# Tuning a nanobody against a Sphingomonas PqqD family protein

The starting design is a 117-residue nanobody that meets its target, a PqqD family protein from Sphingomonas, mainly through its CDR2 loop. All structures and binding effects here are predicted by computer, not measured.

Target: MTYLSKMADRLTEAEIDDEIVVMRTDTGEFYSLTGTAAAIWRLIDGTRDRAAVTCALSDEFNGQKASISREVNEFVSELEELGLITHS

Starting nanobody: EVQLVESGGGLVQPGGSLRLSCVGSGRNVNSYSRGWYRQAPGQEPEFLARIFTSGLKQYADSVKGRFTISRDLAKSTVYLQMDYLKPEDTAVYYCNAINTKTGEEAWGQGTQVTVSS

Residues are numbered sequentially along each chain, not by an antibody scheme. The binder's K57 and Y59 form backbone hydrogen bonds with S32 and F30 on a target strand, while its Q58 hydrogen bonds to target E29. Binder L56 lies against target Y31, L33 and F75. Along a target helix, binder F52 rests on E78 and L82, and binder T53 and S54 hydrogen bond to E78. From the framework, D61 and K64 touch target G28 and F30, respectively.

Each round changes the running best, initially this design, and is compared with it.

## Round 1: Y59K

Suppose Y59K were present. Would the nanobody become a poorer binder? Yes, a far poorer one, by prediction. Besides pairing backbones with target F30, the binder's tyrosine rests against that residue. Lysine swaps a flat ring for a flexible, charged chain, probably a poor neighbor for phenylalanine, and the variant has no reliable pose.

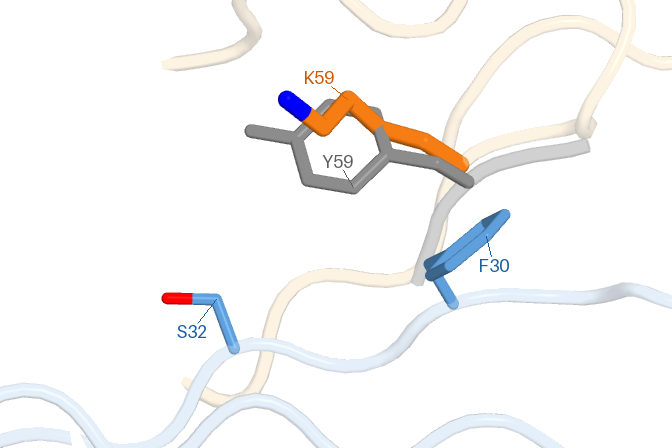
Y59K near target F30 and S32, with the old side chain gray, the new one orange and target residues blue. These views use one predicted model apiece and draw its polar contacts as dashes; the text goes by what most predictions agree on, which may be fewer bonds.

## Round 2: Q58R

Would Q58R make the binder better? Probably not; predicted binding looks unchanged. Glutamine hydrogen bonds to target E29 and leans on target Y31. Arginine forms a salt bridge with E29, keeps Y31 and reaches target L82. The extra contact may be offset by the cost of ordering a long side chain. The starting design stays.

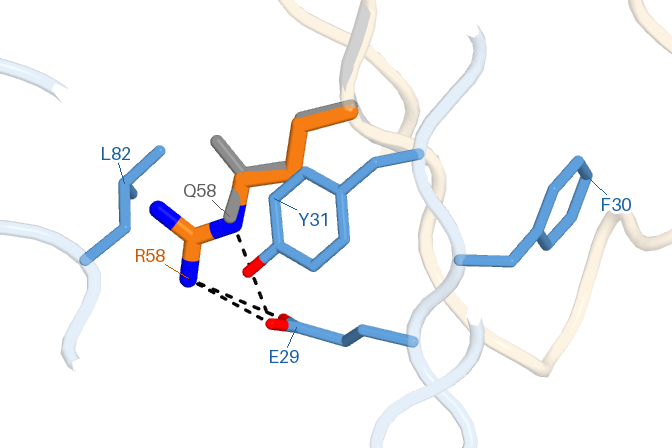
Q58R with target E29, F30, Y31 and L82.

## Round 3: Y59I

Is there any binding benefit from Y59I? None; it is predicted to be a large liability. Tyrosine's contact with target F30 gives way to an uncertain pose. Isoleucine is hydrophobic but branches next to the backbone, so oiliness alone seems insufficient here.

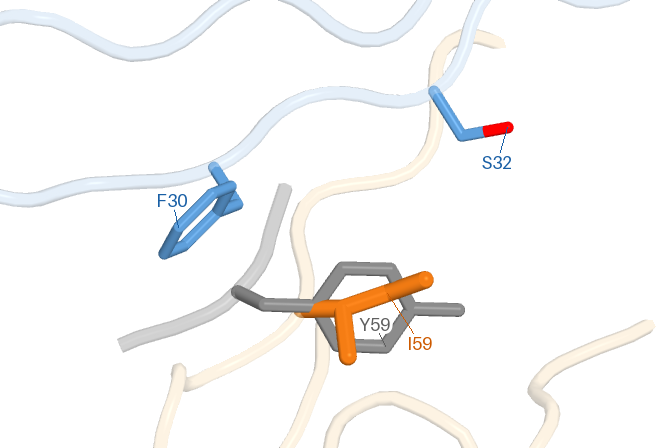
Y59I beside target F30 and S32.

## Round 4: T53S, S54D and K101D

Is the variant with T53S, S54D and K101D a weaker or stronger partner? Much weaker, the prediction suggests. Binder T53 and S54 both hydrogen bond to target E78, whereas K101, in CDR3, has no lasting contact. Aspartate at 54 could repel that glutamate, but with no dependable pose and three changes together, the cause stays open.

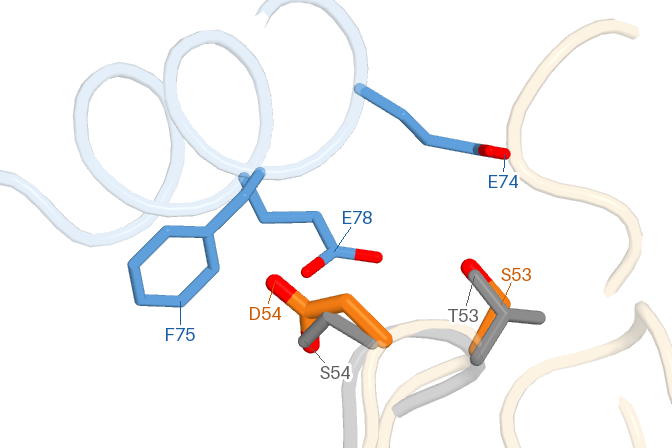
S54D and T53S laid onto the earlier design's pose, near target E74, F75 and E78.

## Round 5: K57Y, Y59K and T100K

Would K57Y, Y59K and T100K hurt how the binder sticks? Yes, they are predicted to hurt badly. Binder positions 57 and 59 pair with the target strand, and T100 only grazes target E74. The variant cannot be placed reliably. Y59K was damaging alone, so this says little about the other two substitutions.

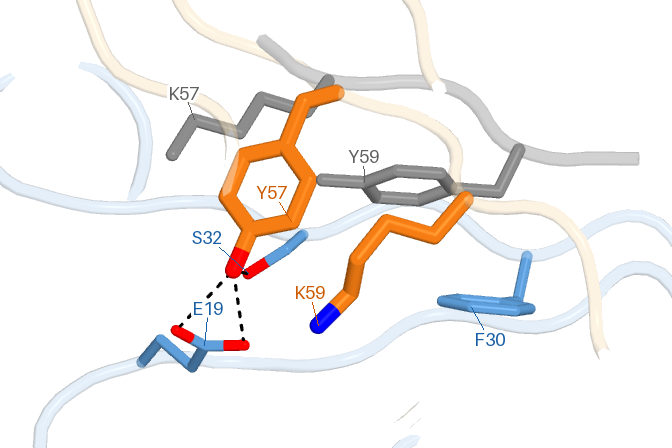
K57Y and Y59K with target E19, F30 and S32.

## Round 6: F52L, G55Y and L56W

Suppose the binder carried F52L, G55Y and L56W. Would it bind more poorly? Yes, far more poorly in the model, with no settled pose. The set shrinks the side chain on target E78 and L82, fills out a glycine that skims target S32, and puts tryptophan where leucine meets target Y31, L33 and F75. Crowding is plausible, though no single substitution can be blamed.

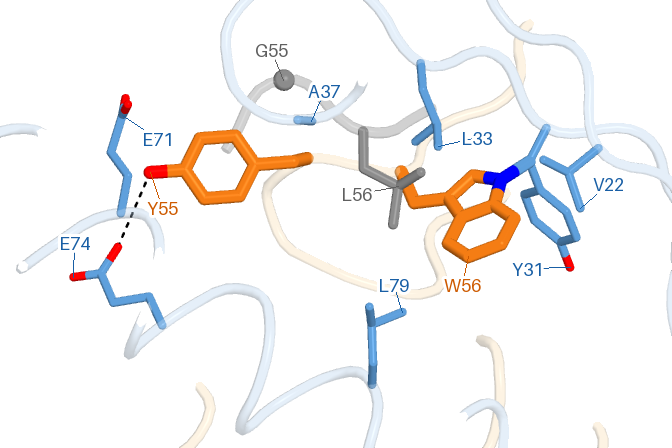
L56W and G55Y among target residues including Y31, L33, A37 and L79.

## Round 7: Y59R

Would Y59R improve the binder? Probably not; predicted binding looks far worse. Arginine has a flat tip that can stack on aromatic rings, yet it yields no trustworthy pose in place of the tyrosine on target F30. As with lysine, a long, positive side chain seems ill suited here.

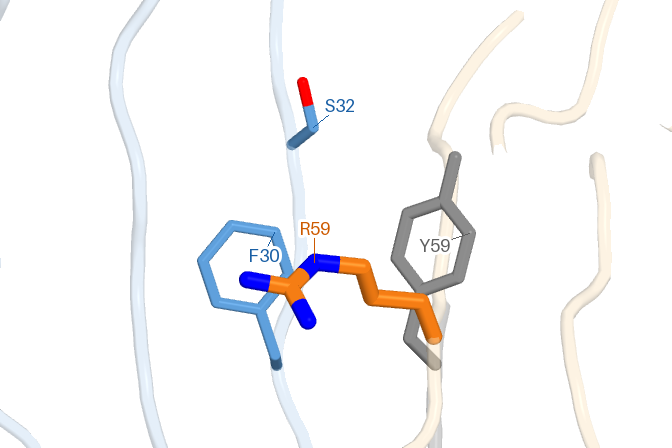
Y59R next to target F30 and S32.

## Round 8: L56M

Does L56M bring any binding benefit? Yes, a predicted benefit. Methionine keeps leucine's contacts with target Y31, L33 and F75 and adds L79. Its longer, unbranched chain probably reaches further into this hydrophobic patch between strand and helix. Nearby, binder Q58 gains a hydrogen bond to target Y31, while binder K57 stops resting against target S32 but keeps their backbone bond. This variant becomes the running best.

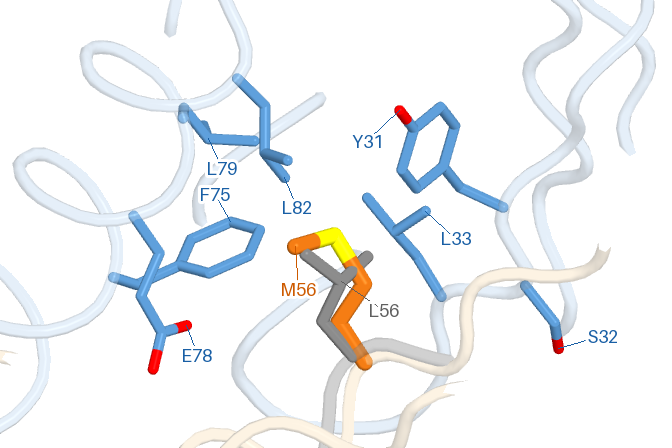
L56M among target residues including Y31, L33, F75 and L79.

## Round 9: K57F

Is the K57F variant a weaker or stronger partner? Far weaker, it appears from the model, and its pose is unresolved. The lysine holds target S32 through backbone atoms, which phenylalanine also has, so the contacts do not explain the loss.

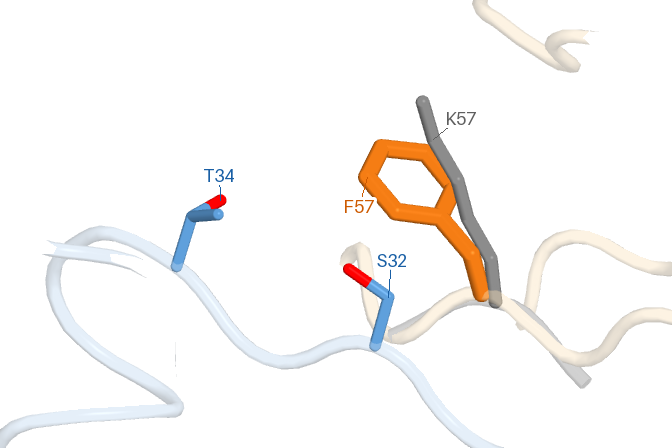
K57F near target S32 and T34.

## Round 10: F52Y, S54M and Q58R

Would F52Y, S54M and Q58R hurt binding? No, they are predicted to help, actually. Tyrosine 52 keeps phenylalanine's place on target E78 and L82. Methionine 54 gives up serine's hydrogen bond to E78, retains target F75 and spreads onto target T36, A37 and E71. Arginine 58 trades glutamine's hydrogen bonds for a salt bridge with target E29, stays against Y31 and reaches L82. Elsewhere, binder T53 loses its bond to E78, and binder T100 settles against that glutamate.

Since Q58R alone was neutral earlier, the methionine's wider reach is a tempting explanation, but no variant isolates it. All three substitutions carry forward in the new running best.

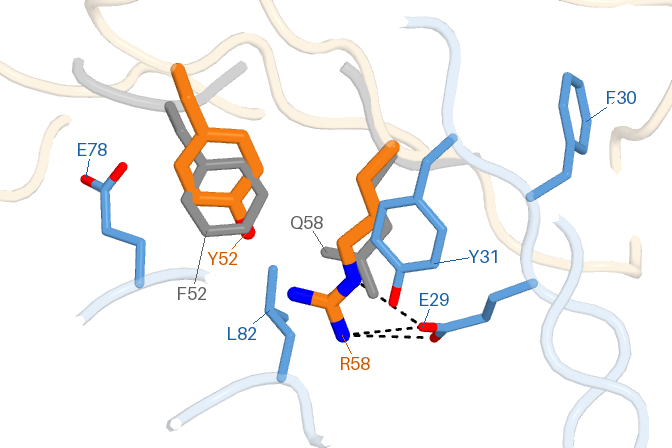
Q58R and F52Y with target E29, F30, Y31, E78 and L82.

## Round 11: R58Y

Suppose R58Y were introduced. Would this be a poorer binder? Yes, much poorer, according to the prediction, and without a dependable pose. Tyrosine cannot replace arginine's salt bridge to target E29. Neutral glutamine also served here, so the trouble may be a rigid ring where a flexible polar chain fits.

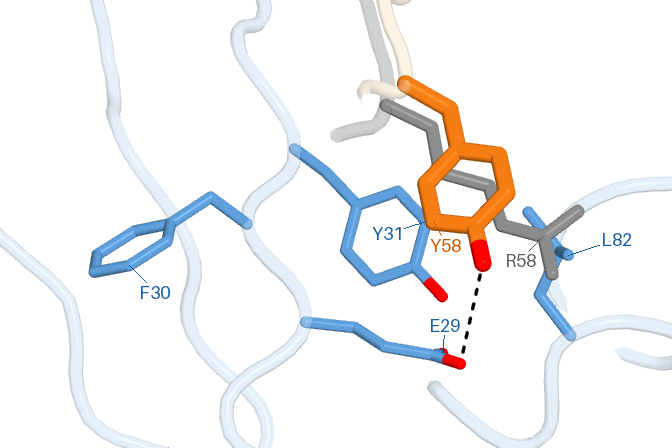
R58Y with target E29, F30, Y31 and L82.

## Round 12: G55A

Would G55A make for a better binder? Probably not; the computed result is about the same. Like glycine, alanine only brushes target S32. There seems to be room for a methyl group but nothing for it to gain, and the running best keeps glycine.

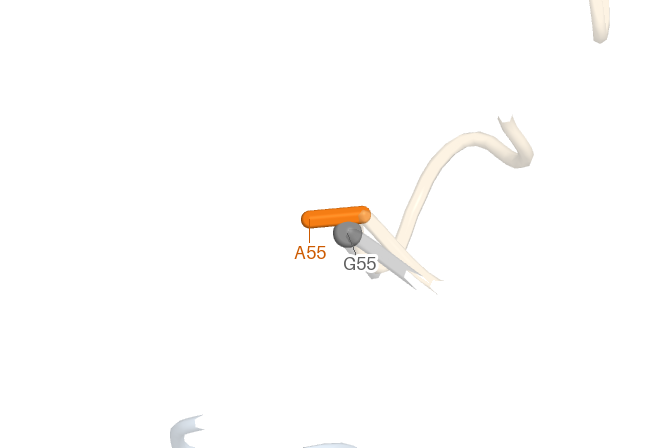
G55A, with no target residue close enough to be drawn.

## Round 13: G55V

Any binding benefit from G55V? None; the model marks it as a major liability. Where glycine skims target S32, valine touches target T34 and forms a backbone hydrogen bond with it. Those new contacts do not explain the drop. Perhaps a branched residue strains a loop that accommodates glycine or alanine.

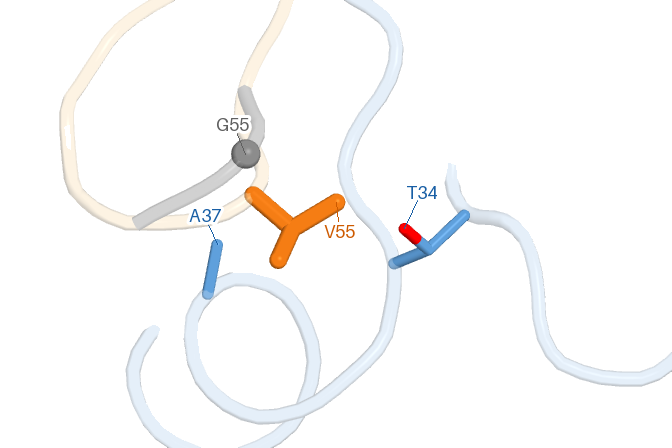
G55V beside target T34 and A37.

## Round 14: M56I, R58W and T100S

Do M56I, R58W and T100S make a weaker or stronger partner? A far weaker one is predicted, with no clear placement on the target. The set alters the methionine reaching target L79, the arginine paired with target E29, and the threonine that now hydrogen bonds to target E78. Branching at 56 or bulk at 58 could be responsible, but their effects cannot be separated.

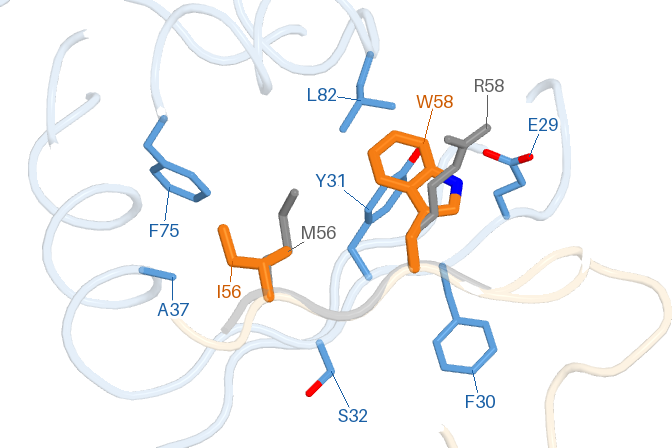
M56I and R58W laid onto the earlier design's pose, with target residues including E29, Y31, F75 and L82.

## Round 15: Y52R, R58L and Y59K

Would Y52R, R58L and Y59K harm the binder's grip? Yes, they are expected to harm it greatly. The binder loses its rings against target L82 and F30 and its charge beside target E29, and no convincing pose emerges. Y59K may be enough to account for this, given round 1.

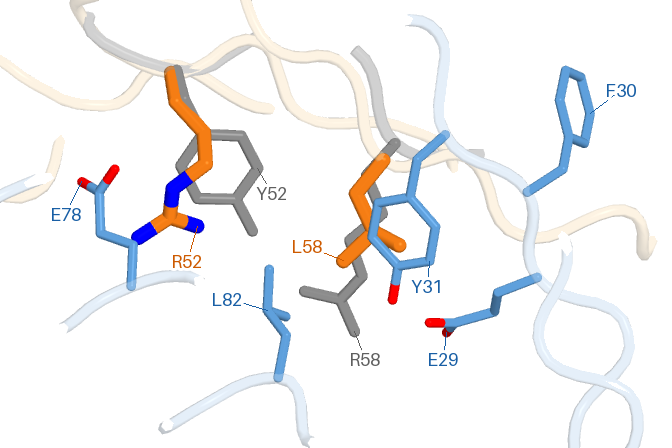
R58L and Y52R laid onto the earlier design's pose, near target E29, Y31, E78 and L82.

## Round 16: R58Y, Y59F and T100R

Suppose R58Y, Y59F and T100R came together. Would binding be poorer? Yes, far poorer by prediction, and the pose is uncertain. Phenylalanine preserves the ring that faced target F30, and arginine 100 could in principle pair with target E78. But R58Y, which removes the salt bridge to target E29, was already costly alone, so neither companion gets a fair test.

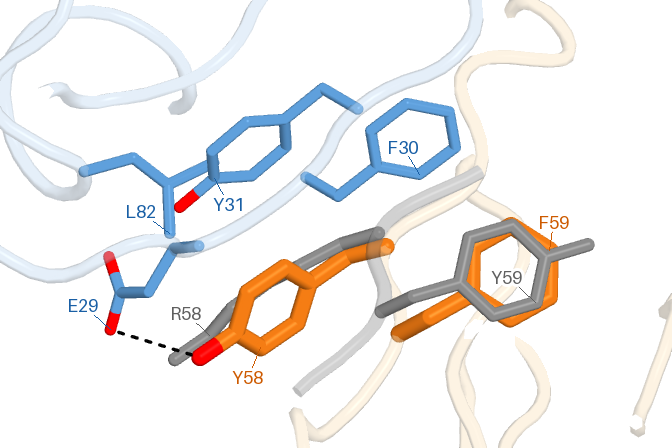
R58Y and Y59F with target E29, F30, Y31 and L82.

## Round 17: M56G

Would M56G make the binder better? Probably not; it looks far worse in the model, which finds no firm pose. Glycine removes the whole side chain lying against target Y31, L33, F75 and L79. That likely leaves the hydrophobic patch unfilled and loosens the loop.

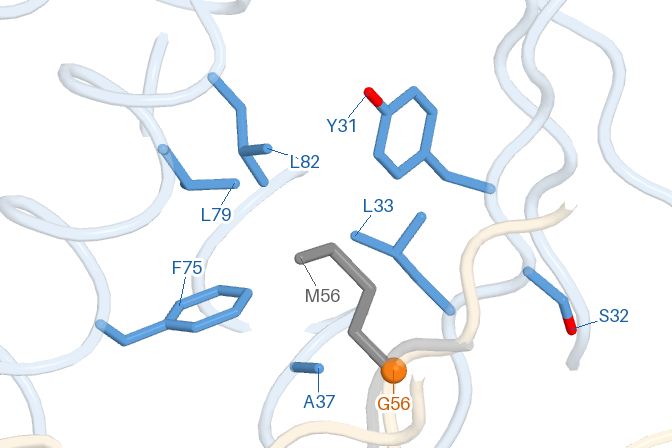
M56G laid onto the earlier design's pose, with target residues including Y31, L33, F75 and L79.

## Round 18: Y59S

Is any binding gained with Y59S? No, it is a predicted liability. Serine keeps both the backbone hydrogen bond and the contact with target F30, though binder T100 no longer rests against target E78. The decline is plain, but milder than lysine, isoleucine or arginine caused in the starting design. A small side chain may leave the strand pairing undisturbed while covering less of F30.

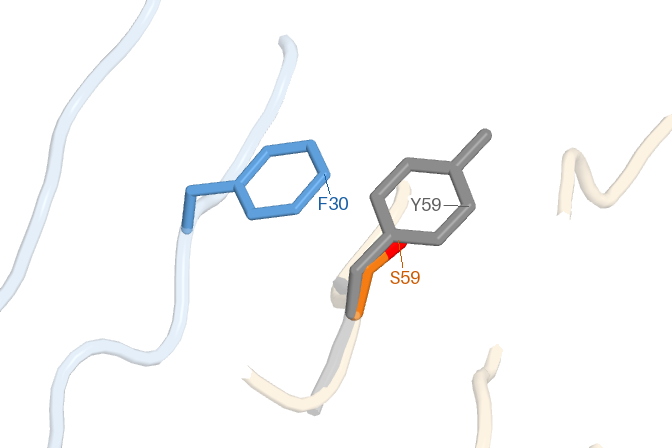
Y59S against target F30.

## The best design

The overall best comes from round 10 and carries F52Y, S54M, L56M and Q58R. It is predicted to bind far better than the starting design, and its interface is modelled with confidence.

Final nanobody: EVQLVESGGGLVQPGGSLRLSCVGSGRNVNSYSRGWYRQAPGQEPEFLARIYTMGMKRYADSVKGRFTISRDLAKSTVYLQMDYLKPEDTAVYYCNAINTKTGEEAWGQGTQVTVSS

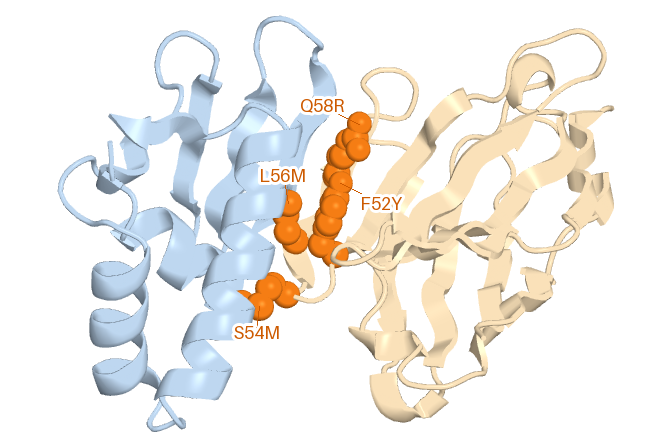
The whole final complex, with the target pale blue, the binder pale orange and side chains that differ from the start as orange spheres.

## What this target wants

The predictions favor a CDR2 that pairs backbones with target S32 and F30 through binder positions 57 and 59. Tyrosine is preferred at 59, where serine costs something and lysine, arginine or isoleucine costs far more. Lysine fares much better than phenylalanine at 57.

They also favor a flexible hydrophobic side chain at binder 56, filling the patch of target Y31, L33, F75 and L79. Methionine there is the only substitution that improves predicted binding on its own, and glycine is one to avoid. Binder 58 suits a flexible polar partner for target E29, either arginine or glutamine, and not tyrosine. Position 55 should stay as small as glycine or alanine.

On the helical side, the favored design sets an aromatic ring at 52 against target E78 and L82, methionine at 54 across target T36, A37, E71 and F75, and threonine 100 against E78. These choices have support only as part of a combination.